Substitutions in a minibinder against a plasmid stabilization protein

The binder covers a largely helical surface, where nonpolar side chains lie among charged ones, on a plasmid stabilization protein from Pseudomonadota.

Target sequence: MKPLRLSDEARIELLRETAYYESKREGAGKRFREAVAASFDLIRRFPAGGAPGPASTRRTKVRGFPFTVVYRDESAAVVVFAIAPDRHQPGYWLPRTD

Starting binder, 71 residues: MSLADKVEKIIEAAGLTAKQTVEFLSLVKKTQREGLSALKKIPRKAFGEFYKKLKKESPERAAIFRRVIAQ

Computed backbone of the complex, before any changes:
Amino acid sequence: MKPLRLSDEARIELLRETAYYESKREGAGKRFREAVAASFDLIRRFPAGGAPGPASTRRTKVRGFPFTVVYRDESAAVVVFAIAPDRHQPGYWLPRTD
Amino acid sequence: MSLADKVEKIIEAAGLTAKQTVEFLSLVKKTQREGLSALKKIPRKAFGEFYKKLKKESPERAAIFRRVIAQ
């Protein structure tokens, strides 16, 4: 399996949303991170399995949370551009794909 | 060192609570969107209210935060 790598922006989103859930309920941040990690595992195993999107990206839902992992399967790595809230403006992450 | 590495170190060194972390990273995301993305020198205006609040809650955390963010 090729490595999975997060853009800086996606890492910051992951950190922020983890802290957000933890601020609401003790342990909820951990549950969020575990759900995201499961999505990353699925993506690494089946990089062509996500729904297609702009800029050759694909999307995979985070089970149990209103977030979607936006990634691109590249030759050397799977690159995650966003941990996108489902209600965010579509395509806000597109500048990260350049 | 990447921006994500730096923000993670700031959170850990200053011991920011979950709520403080949300507030801090929301400001980081805003500065990224506005093209102020390099935390080589974080704009003082962007974090002024956050710093004042942190200092009121914990002068020790605020001192660490200010020192680490300037690096």

The binder's first helix and the loop before it meet target Asp8, Arg11, Ile12 and Leu15, while its second helix runs along the target from Ile12 to Ser23. All structures and binding outcomes here are computed, and none is measured. Each step makes three substitutions in the incumbent, the best binder so far, and is judged against it.

1. What follows from changing Ala4 to Ile and Glu8 to Asp in helix 1, and Val28 to Leu in helix 2? Prediction: binding is much weaker. No reliable pose emerges. Ile may crowd target Asp8 and Arg11, where Ala4 fits, and the shorter Asp may miss Glu8's salt bridge to that arginine.

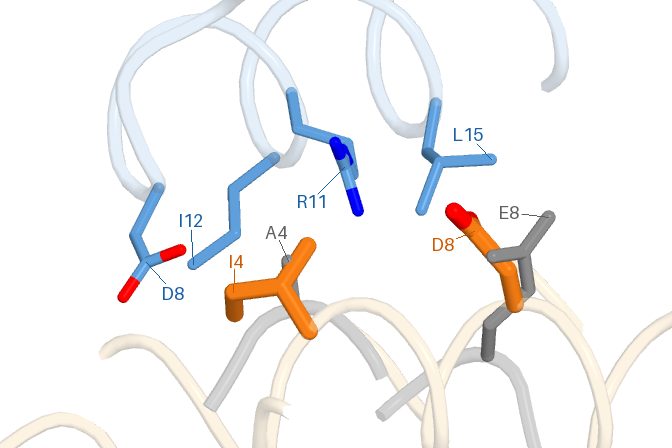
Ala4 to Ile and Glu8 to Asp near target Asp8 and Arg11, with old side chains gray, new ones orange and target residues blue. Here and below, any dashes link polar atoms that lie close in one sampled model; the description keeps to bonds found in a majority of the models.

2. How does the binder fare with Glu8 to Arg, plus Val22 to Thr and Gln32 to Leu in helix 2? Prediction: the modelled interface deteriorates sharply. Thr22 hydrogen-bonds to the backbone of target Tyr20 but leaves Ala19, and Leu32 rests against target Glu9 and Ile12. Arg8 loses the salt bridge to target Arg11, making charge reversal a plausible cause.

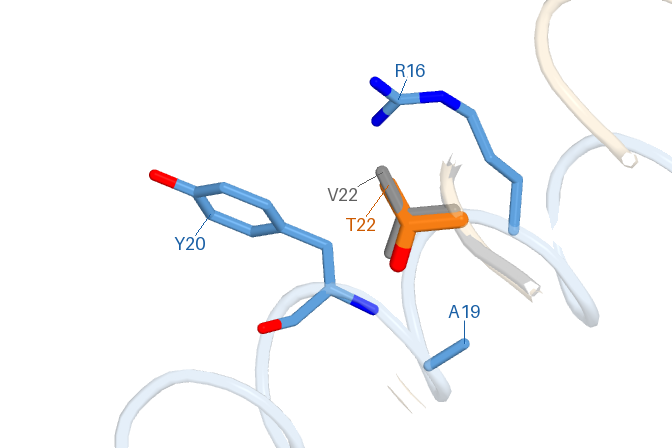
Val22 to Thr beside target Ala19 and Tyr20.

3. What about Val22 to Ala and Ser26 to Glu in helix 2, with Ile42 to Val in a loop? Prediction: binding is far weaker. Ala22 keeps its partners, and Glu26 turns a hydrogen bond with target Arg16 into a salt bridge. Binder Lys29 leaves target Ile12, but these contacts hardly explain so large a decline.

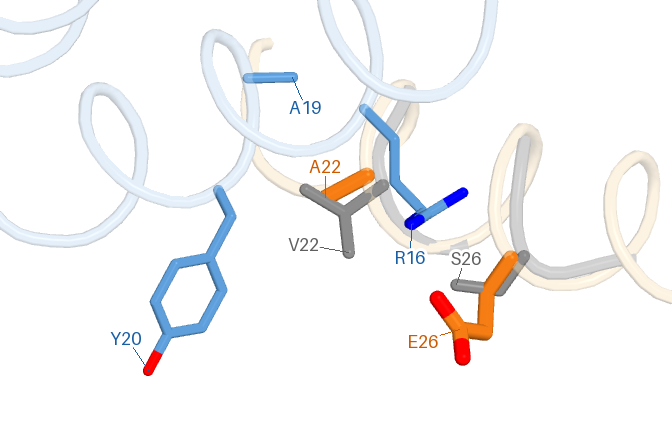
Val22 to Ala and Ser26 to Glu with target Arg16, Ala19 and Tyr20.

4. What comes of Ser2 to Lys in the opening loop, Val7 to Arg in helix 1, and Val22 to Met? Prediction: the modelled interface deteriorates greatly. The binder cannot be placed with confidence. Lys may forfeit Ser2's hydrogen bonds to target Asp8 and Arg11, and both valines give way to longer side chains that may fit poorly.

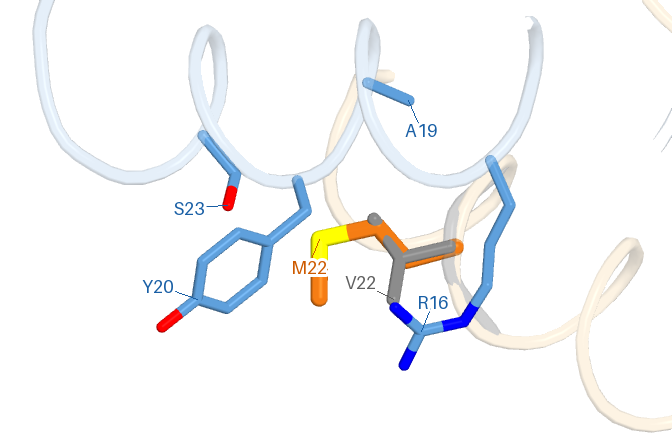
Val22 to Met, laid onto the incumbent's pose, near target Ala19 and Tyr20.

5. How do Glu8 to Pro and, in helix 2, Leu25 to Phe and Gln32 to Phe affect binding? Prediction: it is much weaker. No dependable pose is found. Proline tends to disrupt helices and cannot form a salt bridge with target Arg11, while Phe may be too bulky for Leu25's place against target Leu15 and Arg16.

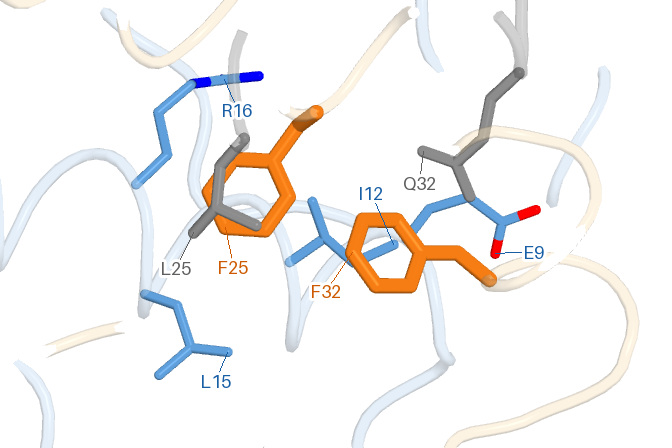
Leu25 to Phe and Gln32 to Phe with target Glu9, Ile12, Leu15 and Arg16.

6. What happens with Ser2 to Ala, Leu3 to Tyr and Glu8 to Asp, all near the amino terminus? Prediction: binding weakens greatly. The new pose is uncertain. Ala lacks the hydroxyl of Ser2, Tyr may not fit where Leu3 meets target Ile12, and Asp may fall short of target Arg11.

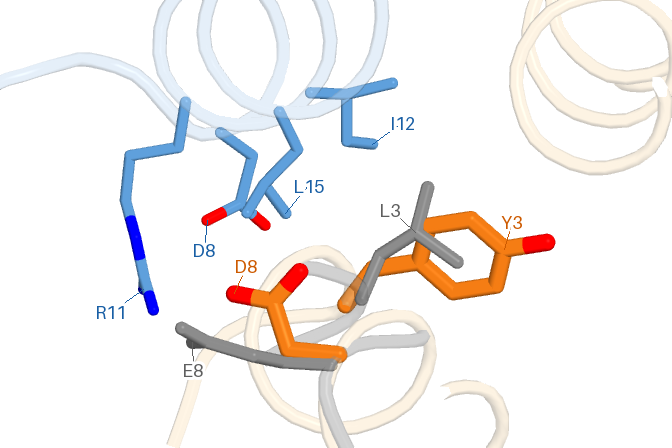
Glu8 to Asp and Leu3 to Tyr, laid onto the incumbent's pose, near target Arg11 and Ile12.

7. What is the effect of Lys19 to Glu, Val22 to Ala and Gln32 to Glu along helix 2? Prediction: binding is about the same, and the incumbent stays. Ala22 still touches target Ala19 and Tyr20. Glu32 gains a salt bridge to target Arg96 but sits near target Glu13, so attraction and repulsion may cancel.

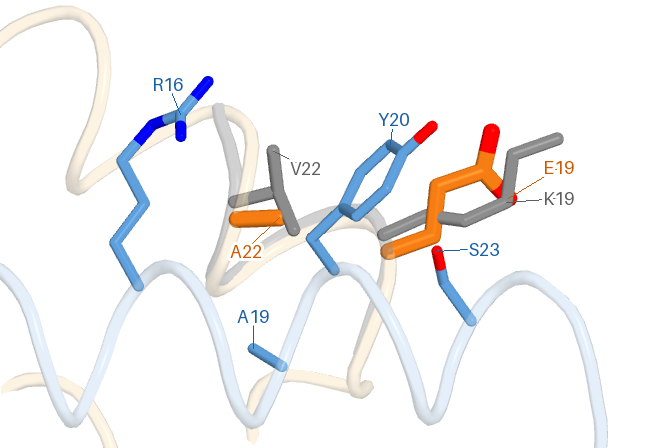
Val22 to Ala and Lys19 to Glu near target Ala19, Tyr20 and Ser23.

8. Where do Leu3 to Ala, Ala4 to Glu and Ser26 to Asp lead? Prediction: the modelled interface deteriorates severely. Position 3 loses its packing against target Ile12 and its backbone hydrogen bond to target Asp8. Glu4 brings negative charge close to target Asp8 and Glu9. These costs probably outweigh Asp26's new salt bridge to target Arg16.

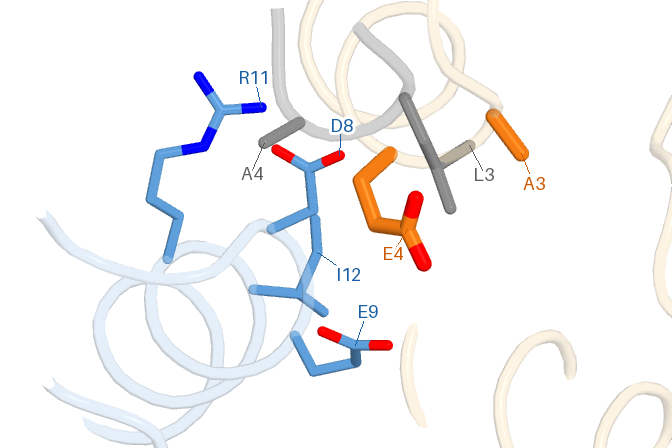
Ala4 to Glu and Leu3 to Ala beside target Asp8, Glu9 and Ile12.

9. What results from Ser2 to Arg, Ala4 to Gly and Ser26 to Lys? Prediction: binding is far weaker. Arg2 pairs with target Asp8, but neither it nor Gly4 retains contact with target Arg11. Lys26 loses serine's hydrogen bond to target Arg16, perhaps because the two positive charges repel.

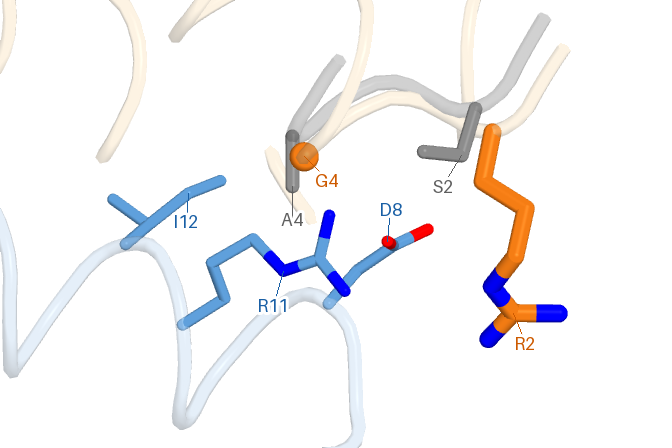
Ala4 to Gly and Ser2 to Arg near target Asp8 and Arg11.

10. How do Leu3 to Phe, Glu8 to Gln and Val28 to Leu compare with the incumbent? Prediction: binding is essentially unchanged, so they are not kept. Phe3 preserves leucine's contacts, and Gln8 hydrogen-bonds to target Arg11, suggesting that a neutral partner of sufficient length can serve. Leu28 leaves target Ile12, while binder Val7 settles against it.

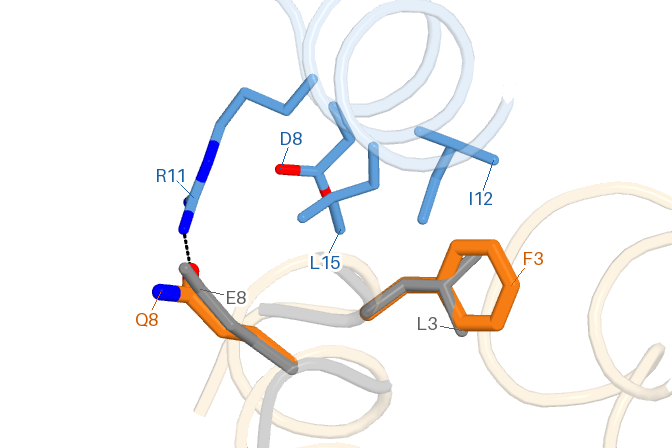
Leu3 to Phe and Glu8 to Gln with target Asp8, Arg11 and Ile12.

11. What do Ala4 to Asp and Asp5 to Glu in helix 1 do alongside Lys19 to Arg? Prediction: the modelled interface deteriorates drastically. With no trustworthy pose, the cause is uncertain. An acid at position 4 may again repel target Asp8, and lengthening Asp5 may disturb its salt bridge to target Arg11.

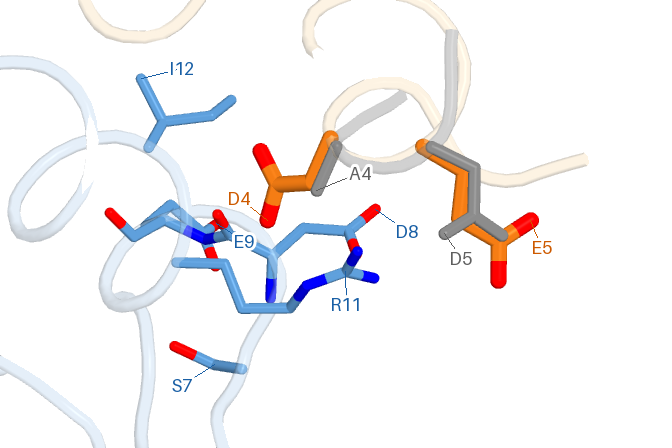
Ala4 to Asp and Asp5 to Glu, laid onto the incumbent's pose, near target Asp8 and Arg11.

12. What about Ala4 to Ser, Asp5 to Ser and Leu25 to Tyr? Prediction: binding is much weaker. The binder finds no convincing placement. Ser5 lacks the charge that pairs with target Arg11, and an aromatic ring at position 25 may crowd target Leu15 and Arg16, as suspected in step 5.

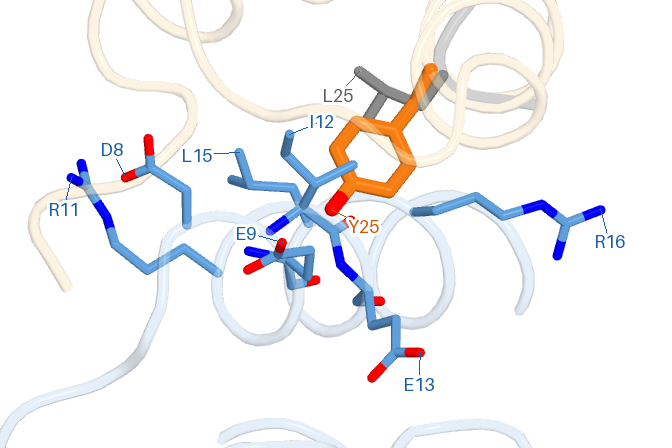
Leu25 to Tyr, laid onto the incumbent's pose, near target Ile12, Leu15 and Arg16.

13. How does the design respond to Val7 to Leu, Lys29 to Leu in helix 2, and Pro43 to Ile in a loop? Prediction: the modelled interface deteriorates greatly. Both leucines contact target Ile12, and Leu29 also lies against target Glu13 and Arg16. However, binder Leu3 and Ala4 lose contacts with target Asp8. The larger Leu7 may displace helix 1, or losing proline may alter the fold.

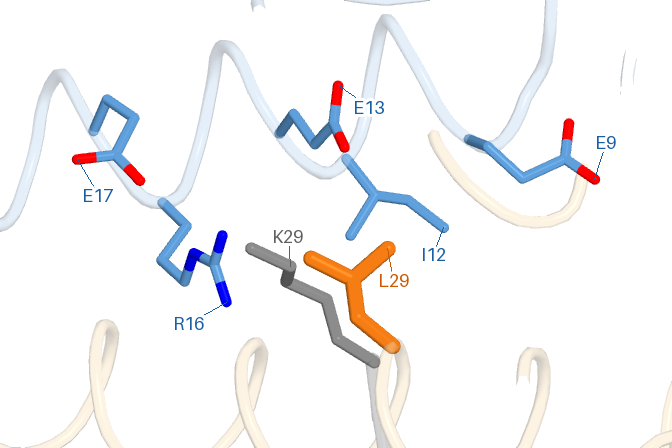
Lys29 to Leu among target Ile12, Glu13 and Arg16.

14. What follows from Val22 to Ala and Thr31 to Ser in helix 2, with Lys40 to Ala in a loop? Prediction: binding holds roughly level, and the incumbent remains. Positions 31 and 40 make no lasting target contact before or after. Ala22 again meets target Ala19 and Tyr20, so a small nonpolar group seems sufficient there.

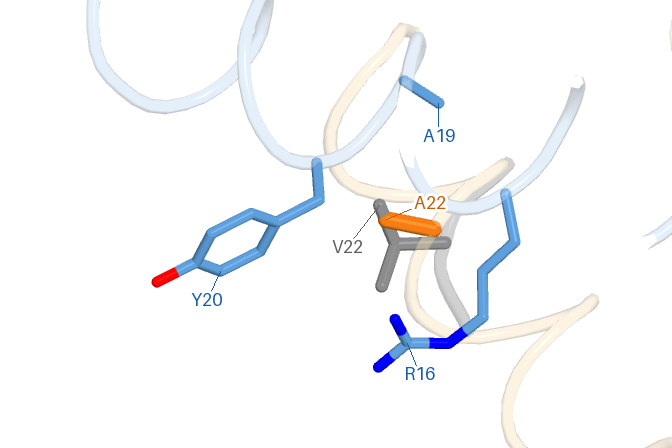
Val22 to Ala beside target Ala19 and Tyr20.

15. What comes of Ser26 to Thr and Lys29 to Leu, with Arg61 to Lys in helix 4? Prediction: binding is stronger, and this design becomes the incumbent. Leu29 removes a positive charge near target Arg16 and nestles against target Glu9, Ile12, Glu13 and Arg16, while binder Val7 and Leu25 close in on Ile12. Thr26 only grazes target Arg16, and Lys61 makes no steady contact. Less repulsion and better packing plausibly help, although no substitution is isolated and Leu29 does not rescue step 13.

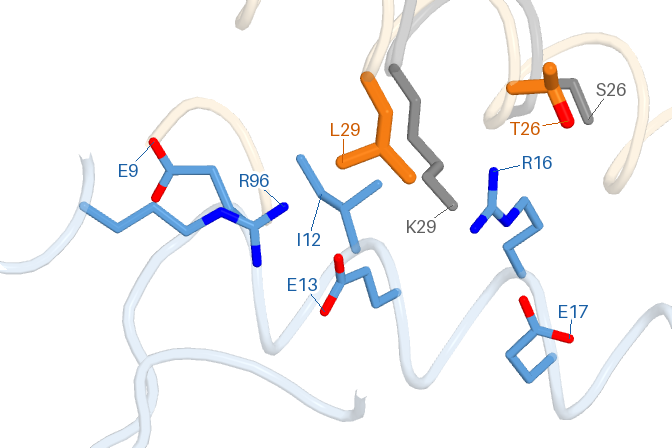
Lys29 to Leu and Ser26 to Thr with target Glu9, Ile12, Glu13 and Arg16.

16. What happens with the loop substitutions Leu36 to Gly and Ile42 to Ala, plus Ile69 to Val in helix 4? Prediction: the modelled interface improves, and all three are carried forward. None of the old side chains steadily contacts the target, and of the new residues only Gly36 brushes it, at Pro95. Binder Gln32 gains a hydrogen bond to target Arg96. Binder Leu39 takes over from Leu29 against target Glu9 and adds a backbone hydrogen bond. Smaller residues may let the loop settle closer.

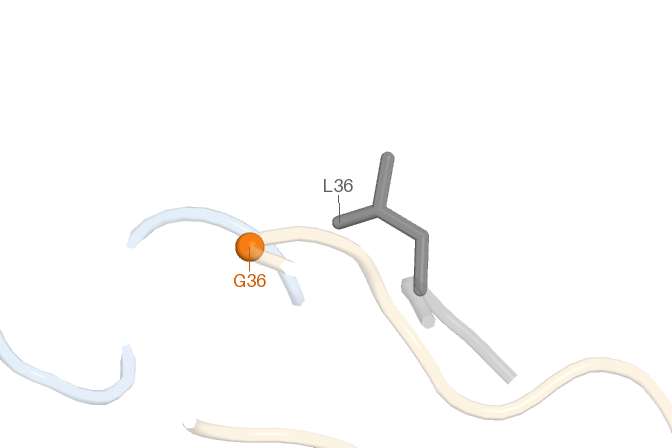
Leu36 to Gly, with the old binder laid onto the new pose.

17. What is the effect of Ala13 to Glu in helix 1, with Ser37 to Lys and Lys40 to Ala in the loop? Prediction: binding is little changed, and the incumbent stands. None of the new residues engages the target. Binder Gln32 loses its bond to target Arg96 and Leu39 releases target Glu9, so the contacts do not explain the even result.

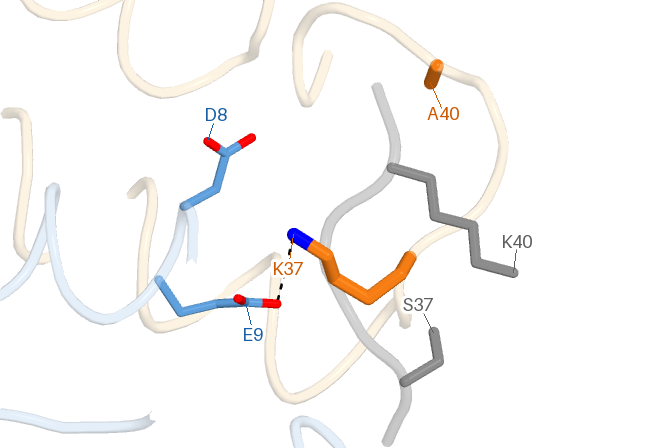
Ser37 to Lys and Lys40 to Ala near target Asp8 and Glu9, with the old binder laid onto the new pose.

18. How does Val7 to Leu fare with Leu39 to Ile and Lys40 to Ala in the loop? Prediction: binding is weaker, so the incumbent is retained. Ile39 loses leucine's hold on target Glu9, and binder Gln32 loses its bond to target Arg96. Leu7 presses on target Ile12 while binder Ala4 leaves target Asp8, echoing step 13 and hinting that extra bulk shifts helix 1.

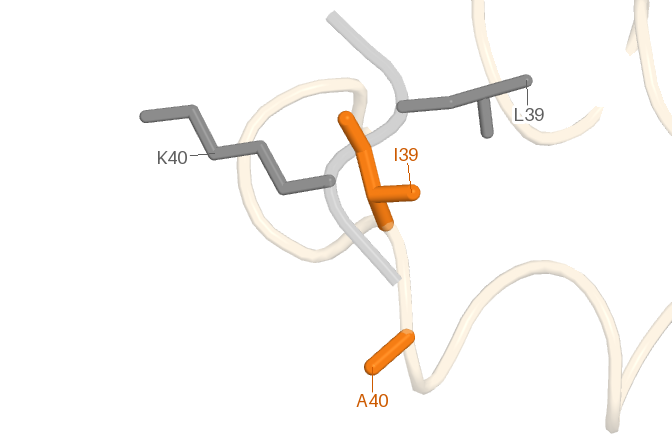
Leu39 to Ile and Lys40 to Ala, with the old binder laid onto the new pose.

The best design overall comes from step 16 and carries Ser26 to Thr, Lys29 to Leu, Leu36 to Gly, Ile42 to Ala, Arg61 to Lys and Ile69 to Val. Its predicted binding is far stronger than the starting binder's, and its interface is modelled with confidence.

Final sequence: MSLADKVEKIIEAAGLTAKQTVEFLTLVLKTQREGGSALKKAPRKAFGEFYKKLKKESPEKAAIFRRVVAQ

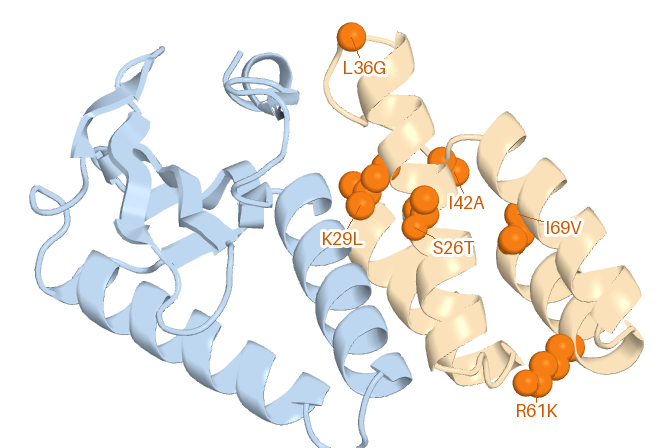
The whole final complex, with the target pale blue, the binder pale orange and side chains that differ from the start as orange spheres.

The predictions favor a binder that covers the target's nonpolar strip. Binder Leu3, Leu25, Val28 and Leu29 surround target Ile12, while binder Ala18, Thr21 and Val22 cover target Ala19. Phe appears tolerated at position 3, and Ala at position 22.

Polar partners border this strip. Binder Ser2 hydrogen-bonds to target Asp8, and binder Asp5 and Glu8 form salt bridges with target Arg11, though Gln seems acceptable at position 8. In the final model, binder Thr26 hydrogen-bonds to target Arg16. The contacts of Gln32 with target Arg96 and Leu39 with target Glu9 may help but appear dispensable.

Because the substitutions come in groups, the cautions are inferences. The predictions favor keeping Ala at binder position 4 and avoiding larger residues at 7, Asp, Arg or Pro at 8, aromatic rings at 25, and either charge at 26.